# Side-chain preferences at an antibody interface with a Pteropus APOBEC-3A-like enzyme

A histidine on one of the target's helices stood out in the modelled binding site, where an antibody arginine held both its ring and its backbone. The target was the DNA dC→dU-editing enzyme APOBEC-3A-like from Pteropus, possibly a single domain of it, and the binder was an antibody Fv. All structures and binding effects described here came from computation, and none was measured.

Target sequence: MLLSSGEKYRVTWYISWSPCFACVDEVVKFLREHKDVELIIFAARLYHSDILQYRQGLRKLHDAGVHVAIMSYYEFKHCLNDFVFHQGRSFCPWNDLNKNSKNLSNTLEDILQNQED

Starting design: VH: QVQLVQSGAEVKKPGASVKVSCKASGYTFTSGDINWMRQAPGQGLEWMGWIRAGNGATTYADKFQGRVTFTLDTSISTAYMELSRLRSDDTAVYYCARGVRTSRGTEPLDIWGQGTLVTVSS VL: DVVMTQSPLSLPVTLGQPASISCRSSQSLELGPGYVALHWYLQKPGQSPQLLIYEASNRASGVPDRFSGSGSGTDFTLKISRVEAEDVGVYYCMQSLFRPYTFGQGTKLEIK

Predicted structure:
Amino acid sequence: MLLSSGEKYRVTWYISWSPCFACVDEVVKFLREHKDVELIIFAARLYHSDILQYRQGLRKLHDAGVHVAIMSYYEFKHCLNDFVFHQGRSFCPWNDLNKNSKNLSNTLEDILQNQED
Amino acid sequence: QVQLVQSGAEVKKPGASVKVSCKASGYTFTSGDINWMRQAPGQGLEWMGWIRAGNGATTYADKFQGRVTFTLDTSISTAYMELSRLRSDDTAVYYCARGVRTSRGTEPLDIWGQGTLVTVSS
Amino acid sequence: DVVMTQSPLSLPVTLGQPASISCRSSQSLELGPGYVALHWYLQKPGQSPQLLIYEASNRASGVPDRFSGSGSGTDFTLKISRVEAEDVGVYYCMQSLFRPYTFGQGTKLEIK
Repeated sequence: MLLSSGEKYRVTWYISWSPCFACVDEVVKFLREHKDVELIIFAARLYHSDILQYRQGLRKLHDAGVHVAIMSYYEFKHCLNDFVFHQGRSFCPWNDLNKNSKNLSNTLEDILQNQED
Repeated sequence: QVQLVQSGAEVKKPGASVKVSCKASGYTFTSGDINWMRQAPGQGLEWMGWIRAGNGATTYADKFQGRVTFTLDTSISTAYMELSRLRSDDTAVYYCARGVRTSRGTEPLDIWGQGTLVTVSS
Repeated sequence: DVVMTQSPLSLPVTLGQPASISCRSSQSLELGPGYVALHWYLQKPGQSPQLLIYEASNRASGVPDRFSGSGSGTDFTLKISRVEAEDVGVYYCMQSLFRPYTFGQGTKLEIK
């Protein structure tokens, strides 16, 4: 993404899986070089959240000031409305959307709160 | 009860350094950020940066980069702010405050210390 | 840096009357639909600031319901339905989306 100087930019990612640890390093490097950008990540799922390197990657993003959150009903609805051709169809949530989102959010909070690894 | 208690007032000469402590109690210290602000006499609030209590990661406002250092002693639930090469316009009340991110990524500062007056004069 | 502009800077009010404080940001403070990184603080005389409203419209714990906040994008308002003597102080808005976090200049509320 090309950014003009002199303004602050909010960049929001809506992604299926949280970033892998190698991708995290590149993201942090980019943000260090472009302090006019604030990054927000909404992930639908947590990639390998039981593996130490991936948990540490999420903490590294968080420590760099990236807001990392789990997609909820509203983020899924927003993505349909703004990015998907849907011929006026309303967003139809699946069963367990809210429950799964809450569970993933609790897992993410545990990871970011520096739980023991 | 959740609180942040800061060290006492300091008088310093230009060119010196000051180190202000901020001791937390009543919550899991490592669960949030400690933000530092200052308020010059009769003036508004100015954010200086934060330190992540869980691992020591820092962000400094560019204005203070190179003069301010945030540190922790987690064994006593205490954060420190050290400001070096003091000038008379560094005279201010310095505050620490807890920032706990909301589920949507905002960072309200919900608990503040009582403030520490630092006076810089010849 | 994101500039936060408060209006008015001085607000004399008669006890029991409403008060309204405006805060404008130089850039949108929205993180997503319905979520804004805008917070209000009250600094009572001789005290440290205290959180009053977070995310534009949510009252912090223990804050009386006579305080309300509203707004989105770049325009935000704090309202007090009936001013009491304990409401005297300086009110600050703050944004927490863009680093450095920035505060408005403050609005000094005082009783006529």

Binder residues carry the prefix H: (heavy chain) or L: (light chain), and target residues carry none. Numbering is sequential along each chain and follows no antibody scheme.

In the starting model, CDR-H2 met that histidine, His62, and its neighbour Asp63, while CDR-H3 reached His67, Ser72 and Glu75. The light chain covered strands bearing Arg10, Glu38 and Ile40. Each variant was compared with the reference, the best design up to that point.

## H:Glu107→Tyr

H:Glu107, in CDR-H3, had no lasting contact with the target. Replacing it with tyrosine gave a predicted gain, and the variant became the reference.

The tyrosine lay against His62 and hydrogen-bonded to it. Elsewhere, H:Arg101 formed a salt bridge with Glu109, L:Pro33 met Glu75, and L:Tyr35 met Phe42. Tyrosine probably suited the histidine because it offered both a flat surface and a polar group.

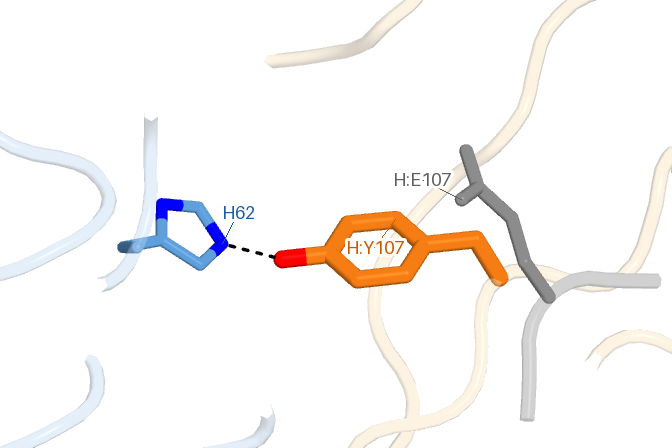
H:Glu107→Tyr beside His62, with the old side chain in gray, the new one in orange and the target residue in blue. The close-ups each come from a single predicted structure, whose polar contacts are dashed; the text goes by what most predictions agree on, which may be fewer bonds.

## H:Ser31→Arg/H:Trp50→Pro/H:Gly105→Phe

H:Ser31 in CDR-H1 grazed Gln113, H:Trp50 in CDR-H2 lightly touched Asp63 and Gly65, and H:Gly105 in CDR-H3 made a backbone hydrogen bond to His67. Together the edits produced a predicted loss, and none was kept.

H:Arg31 rested against Gln113, and H:Phe105 reached Phe42 and Ala69 while retaining the backbone bond. H:Pro50, however, made no stable contact, H:Arg104 lost its backbone bond to His67, and L:Pro33 left Tyr74 and Glu75. Proline may have disturbed the support for CDR-H2, or phenylalanine may have strained CDR-H3, but their effects could not be separated.

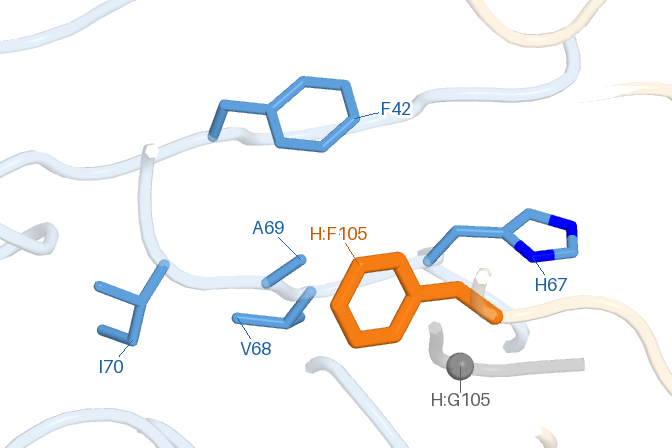
H:Gly105→Phe with target residues Phe42, His67, Val68, Ala69 and Ile70.

## H:Gly54→Ser

H:Gly54, in CDR-H2, only brushed Gln115. Serine left predicted binding about the same, and the reference stood.

The new side chain made fuller contact with Gln115, while the H:Arg104 backbone bond to His67 disappeared. A small contact so near the end of the target chain may have been worth little.

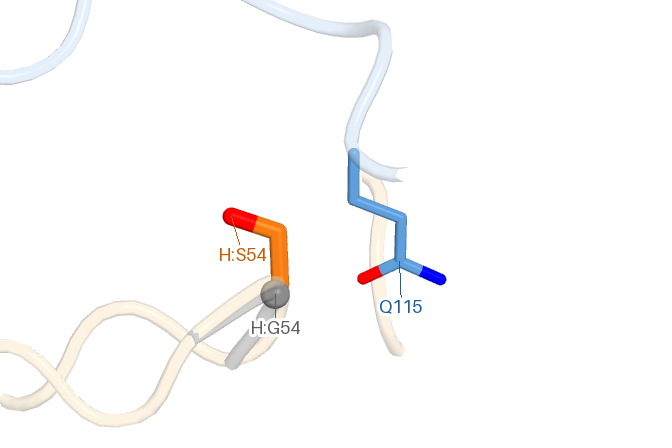
H:Gly54→Ser beside target residue Gln115.

## H:Ser31→Gly/L:Leu31→Gly/L:Tyr35→Asn

H:Ser31 lay at the edge of Gln113, while in CDR-L1, L:Leu31 sat against Ile40 and His67 and L:Tyr35 against Phe42. Shrinking all three led to a predicted loss, so the reference was retained.

The glycines made backbone hydrogen bonds, H:Gly31 to Gln113 and L:Gly31 to Thr12, and L:Asn35 still touched Phe42. The H:Arg104 backbone bond to His67 was lost, as were the L:Pro33 contacts with Tyr74 and Glu75. Removing leucine's nonpolar surface and loosening CDR-L1 offered a plausible explanation, although no edit was isolated.

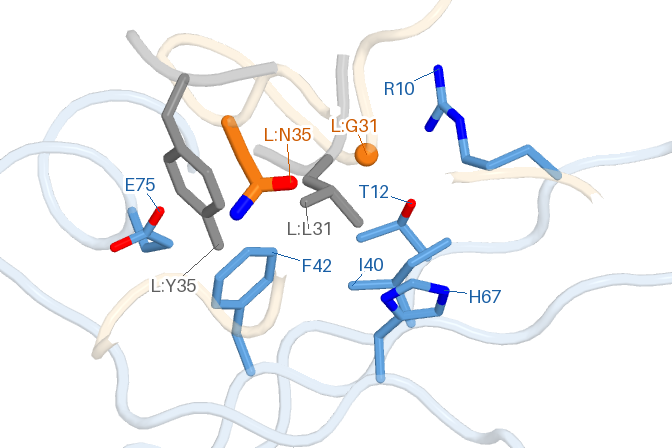
L:Leu31→Gly/L:Tyr35→Asn with target residues Arg10, Thr12, Ile40, Phe42, His67 and Glu75.

## L:Tyr35→Ser

This edit removed the ring that L:Tyr35 placed against Phe42. The prediction hardly moved, and tyrosine stayed in the reference.

Serine scarcely reached Phe42. L:Leu31 gained a backbone bond to Thr12, and H:Arg104 lost its own to His67. The aromatic contact therefore appeared dispensable, or at least easily compensated.

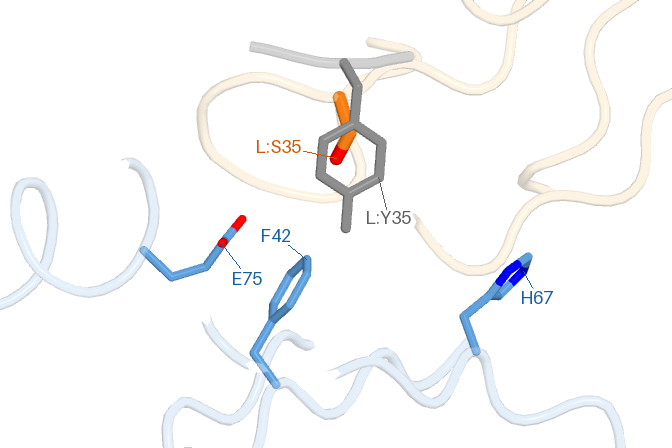
L:Tyr35→Ser with target residues Phe42, His67 and Glu75.

## L:Leu31→Trp

L:Leu31, in contact with Ile40 and His67, was enlarged to tryptophan. Neither a gain nor a loss was predicted, and the edit was set aside.

Tryptophan kept the His67 contact but gave up Ile40, and both H:Arg104 and H:Gly105 lost their backbone bonds to His67. The position seemed to tolerate a larger hydrophobic group without profiting from it.

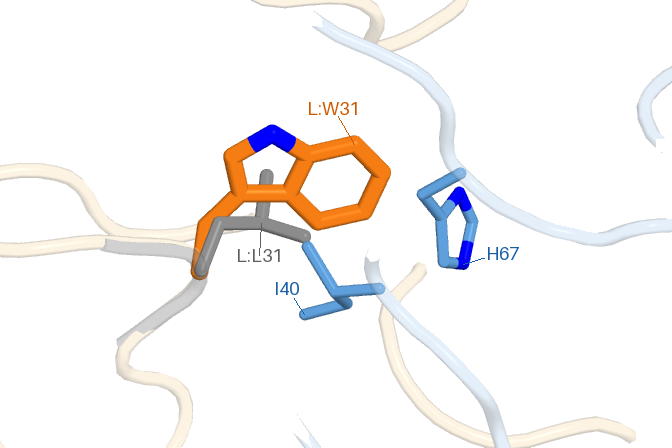
L:Leu31→Trp with target residues Ile40 and His67.

## H:Asn55→Ser

In CDR-H2, H:Asn55 hydrogen-bonded to Asp63. A predicted gain followed its replacement by serine, and this variant became the reference.

Serine preserved the bond to Asp63, and H:Trp50 settled against Gly65. The shorter donor may have let the loop sit closer to the target. The H:Arg104 backbone bond to His67 was lost here too, which made it a poor explanation for the earlier predicted losses.

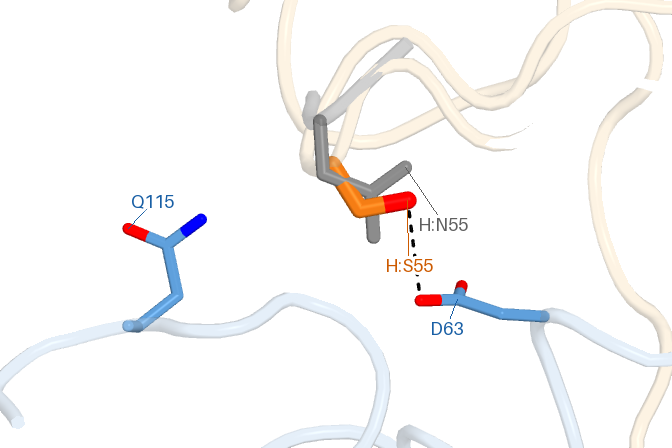
H:Asn55→Ser with target residues Asp63 and Gln115.

## H:Gly32→Tyr

H:Gly32, in CDR-H1, made no persistent contact with the target. With tyrosine there, predicted binding was essentially unchanged, and the reference kept glycine.

Tyrosine also found no partner. Elsewhere, H:Tyr107 met His67 and L:Arg99 met Gly65, while L:Leu97 left Arg10. The added ring was probably too far from the target to contribute directly.

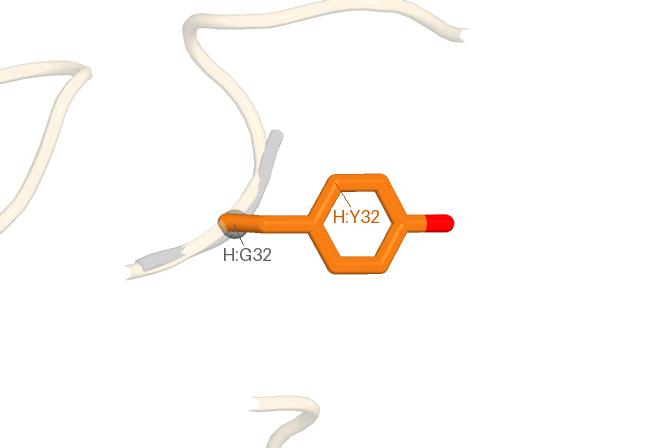
H:Gly32→Tyr, with no target residue near enough to be drawn.

## H:Arg52→Met

H:Arg52, in CDR-H2, lay against His62 and hydrogen-bonded to its side chain and backbone. Methionine brought a predicted loss and was not carried forward.

It still touched His62 but formed neither hydrogen bond, and a new backbone bond from L:Leu31 to Thr12 evidently did not compensate. This position appeared to need polar bonding as well as surface contact.

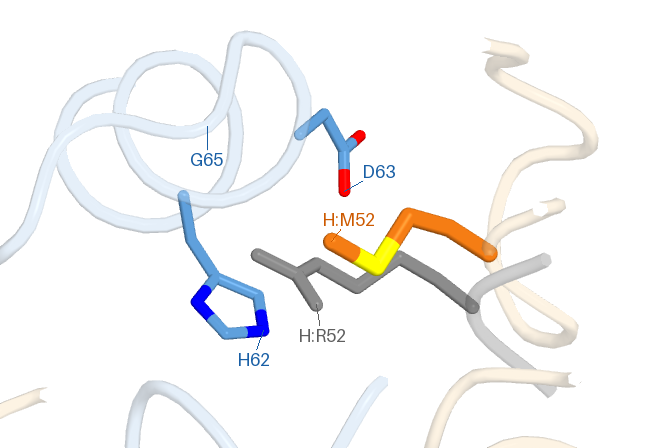
H:Arg52→Met with target residues His62, Asp63 and Gly65.

## H:Arg101→Asn

H:Arg101, in CDR-H3, bonded to the Val68 backbone, formed a salt bridge with Glu109 and leaned on Leu112. The asparagine variant was predicted to bind about as well as the reference, which remained in place.

Asparagine only skimmed His62, Glu109 and Leu112, while H:Tyr107 gained contact with His67 and L:Leu31 a backbone bond to Thr12. These may have compensated, or the salt bridge may have contributed little once the cost of shedding water was paid.

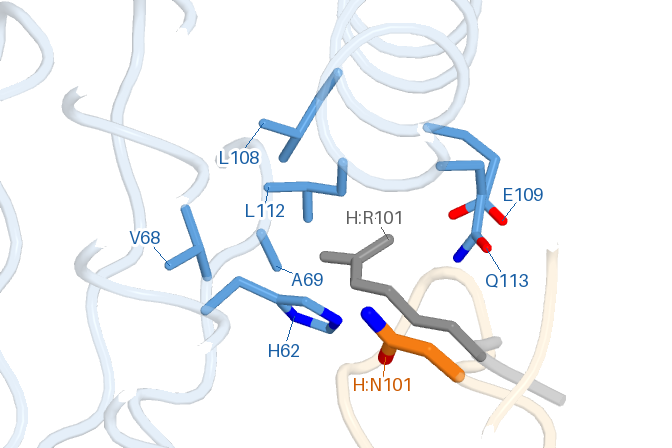
H:Arg101→Asn among target residues including His62, Val68, Glu109 and Leu112.

## H:Arg101→Tyr/L:Gly32→Ser/L:Tyr35→Ser

H:Arg101 engaged Val68, Glu109 and Leu112. In CDR-L1, L:Gly32 lay just within reach of Phe42 and Glu75, and L:Tyr35 now rested on Tyr74. The combination yielded a predicted gain, and all three edits entered the reference.

H:Tyr101 kept the bond to the Val68 backbone and fitted against Val68, Glu109, Leu112 and Gln113. L:Ser32 nestled among Tyr14, Phe42 and Glu75, hydrogen-bonding to the last, whereas L:Ser35 had no regular partner. H:Tyr107 reached His67, L:Leu31 reached Phe42, and L:Leu97 gained a backbone bond to His67, although L:Phe98 left Tyr9.

Because L:Tyr35→Ser alone had been neutral in an earlier reference, the closer fit of H:Tyr101 and L:Ser32 was the likelier source of the gain. Neither could be credited individually.

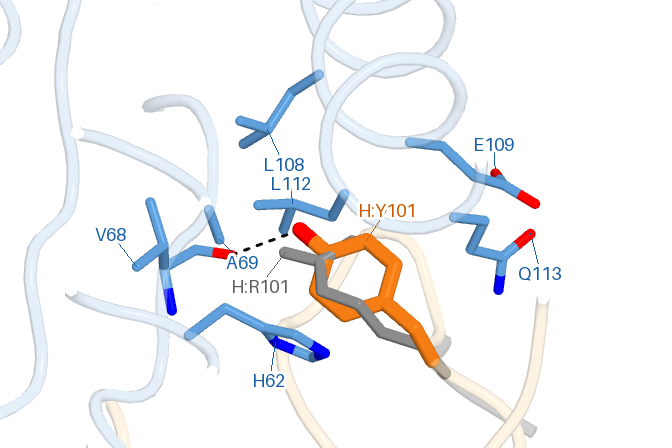
H:Arg101→Tyr among target residues including Val68, Glu109, Leu112 and Gln113.

## L:Ser32→Asp

L:Ser32 touched Tyr14 and Phe42 and hydrogen-bonded to Glu75. Aspartate made no appreciable difference to the prediction, so serine was retained.

Aspartate contacted the same residues but bonded to Tyr14, with its negative charge close to that of Glu75. L:Phe98 regained Tyr9, and H:Tyr107 left His67. The new hydrogen bond and preserved fit may have offset the repulsion.

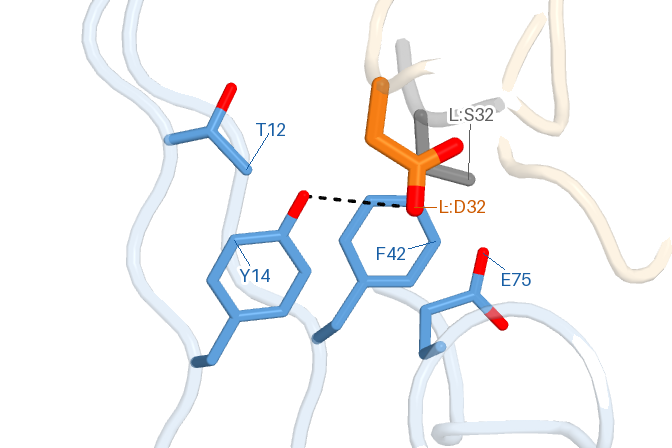
L:Ser32→Asp with target residues Thr12, Tyr14, Phe42 and Glu75.

## H:Ser31→Arg

H:Ser31, by now resting against Gln113, was changed to arginine without accompanying edits. Predicted binding stayed level, and the reference did not change.

Arginine maintained that contact and added a salt bridge with Asp110, perhaps too exposed to repay the ordering of a long side chain. This suggested that the earlier loss involving this edit arose from H:Trp50→Pro, H:Gly105→Phe or both, although the reference had since changed.

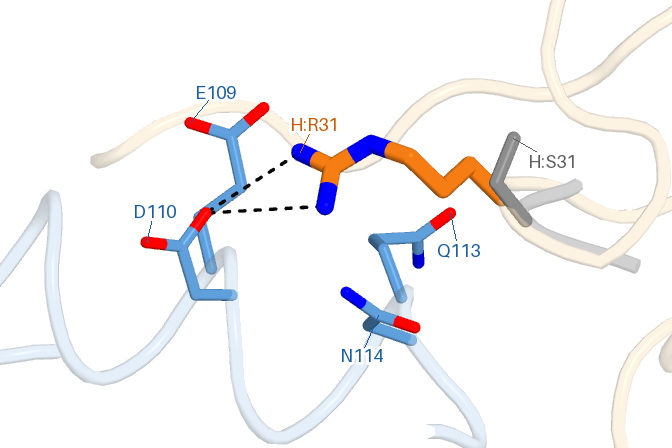
H:Ser31→Arg with target residues Glu109, Asp110, Gln113 and Asn114.

## H:Thr30→Asn

H:Thr30, in CDR-H1, made glancing contact with Gln113 and Gln115. Exchanging it for asparagine was predicted to be neutral, and threonine remained.

Asparagine touched those residues and Glu116 just as faintly, consistent with a peripheral position that contributed little.

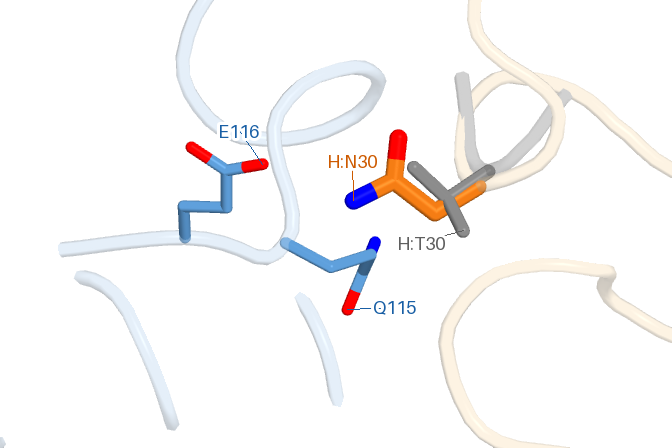
H:Thr30→Asn with target residues Gln115 and Glu116.

## H:Arg52→Asn

H:Arg52 still hydrogen-bonded to His62 and lay against both His62 and Asp63. Shortening it to asparagine produced no clear predicted change, and the reference kept arginine.

Asparagine bonded to Asp63 and Asn114, while H:Asp33 took over bonding to His62. H:Thr30 gained a backbone bond to Asn114, and H:Trp50 shifted from Gly65 to Asp63. Unlike methionine, asparagine apparently supported an alternative polar network, which argued that the positive charge itself was not essential.

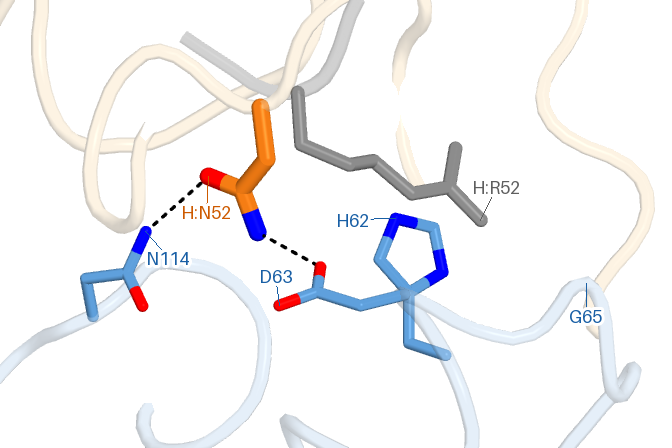
H:Arg52→Asn with target residues His62, Asp63, Gly65 and Asn114.

## L:Ser96→Leu

L:Ser96, in CDR-L3, was in marginal contact with His67. The leucine variant roughly matched the reference in predicted binding and was not adopted.

Leucine engaged His67 no more fully. L:Leu97 lost its backbone bond to that histidine, while L:Phe98 regained Tyr9. The extra nonpolar bulk seemingly found no target surface to cover.

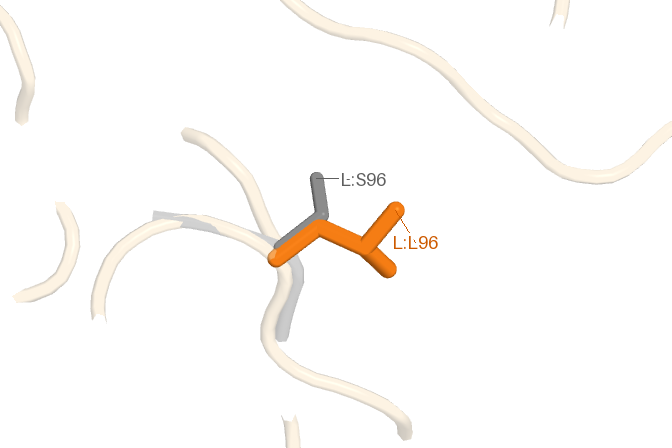
L:Ser96→Leu, with no target residue close enough to be shown.

## The resulting design and the preferences of the site

The best design carried H:Asn55→Ser/H:Arg101→Tyr/H:Glu107→Tyr/L:Gly32→Ser/L:Tyr35→Ser. It showed a large predicted gain over the start, although its interface was modelled with only moderate confidence.

Final design: VH: QVQLVQSGAEVKKPGASVKVSCKASGYTFTSGDINWMRQAPGQGLEWMGWIRAGSGATTYADKFQGRVTFTLDTSISTAYMELSRLRSDDTAVYYCARGVYTSRGTYPLDIWGQGTLVTVSS VL: DVVMTQSPLSLPVTLGQPASISCRSSQSLELSPGSVALHWYLQKPGQSPQLLIYEASNRASGVPDRFSGSGSGTDFTLKISRVEAEDVGVYYCMQSLFRPYTFGQGTKLEIK

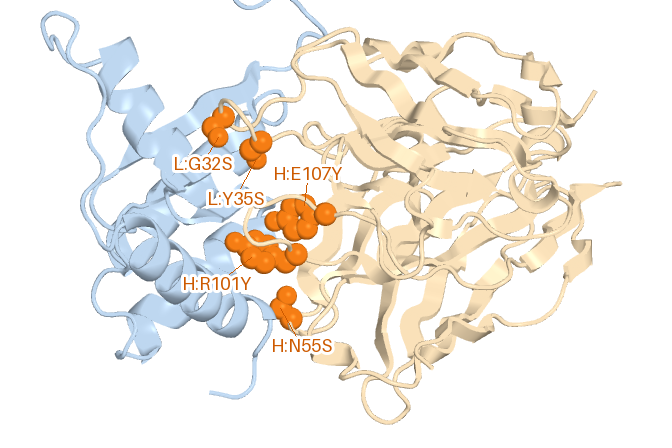
The whole final complex, with the target in pale blue, the binder in pale orange and the side chains that differ from the start as orange spheres.

Around His62 and Asp63, the predictions favored side chains able to hydrogen-bond: tyrosine at H:107, a short serine at H:55, and arginine or asparagine at H:52. They also favored a combination that placed tyrosine at H:101, between Val68 and the helix bearing Leu112, and a small polar residue at L:32, near Tyr14, Phe42 and Glu75. No ring appeared necessary at L:35.

Retained residues carried the rest of the modelled interface. H:Arg104 and L:Arg99 paired with Glu75 and Glu38, respectively, while hydrophobic L:Leu31, L:Leu97 and L:Phe98 covered the strands. Backbone bonds from H:Gly105 and L:Leu97 held His67, and others from the light chain held Lys8, Arg10 and Thr12.

The predictions disfavored nonpolar methionine at H:52. Less certainly, because these edits came in groups, they cautioned against proline at H:50, bulk at H:105 and glycine at L:31. An added salt bridge at the rim or bulk without a partner brought no predicted benefit. On the whole, the models favored side chains that combined a close fit with a hydrogen bond.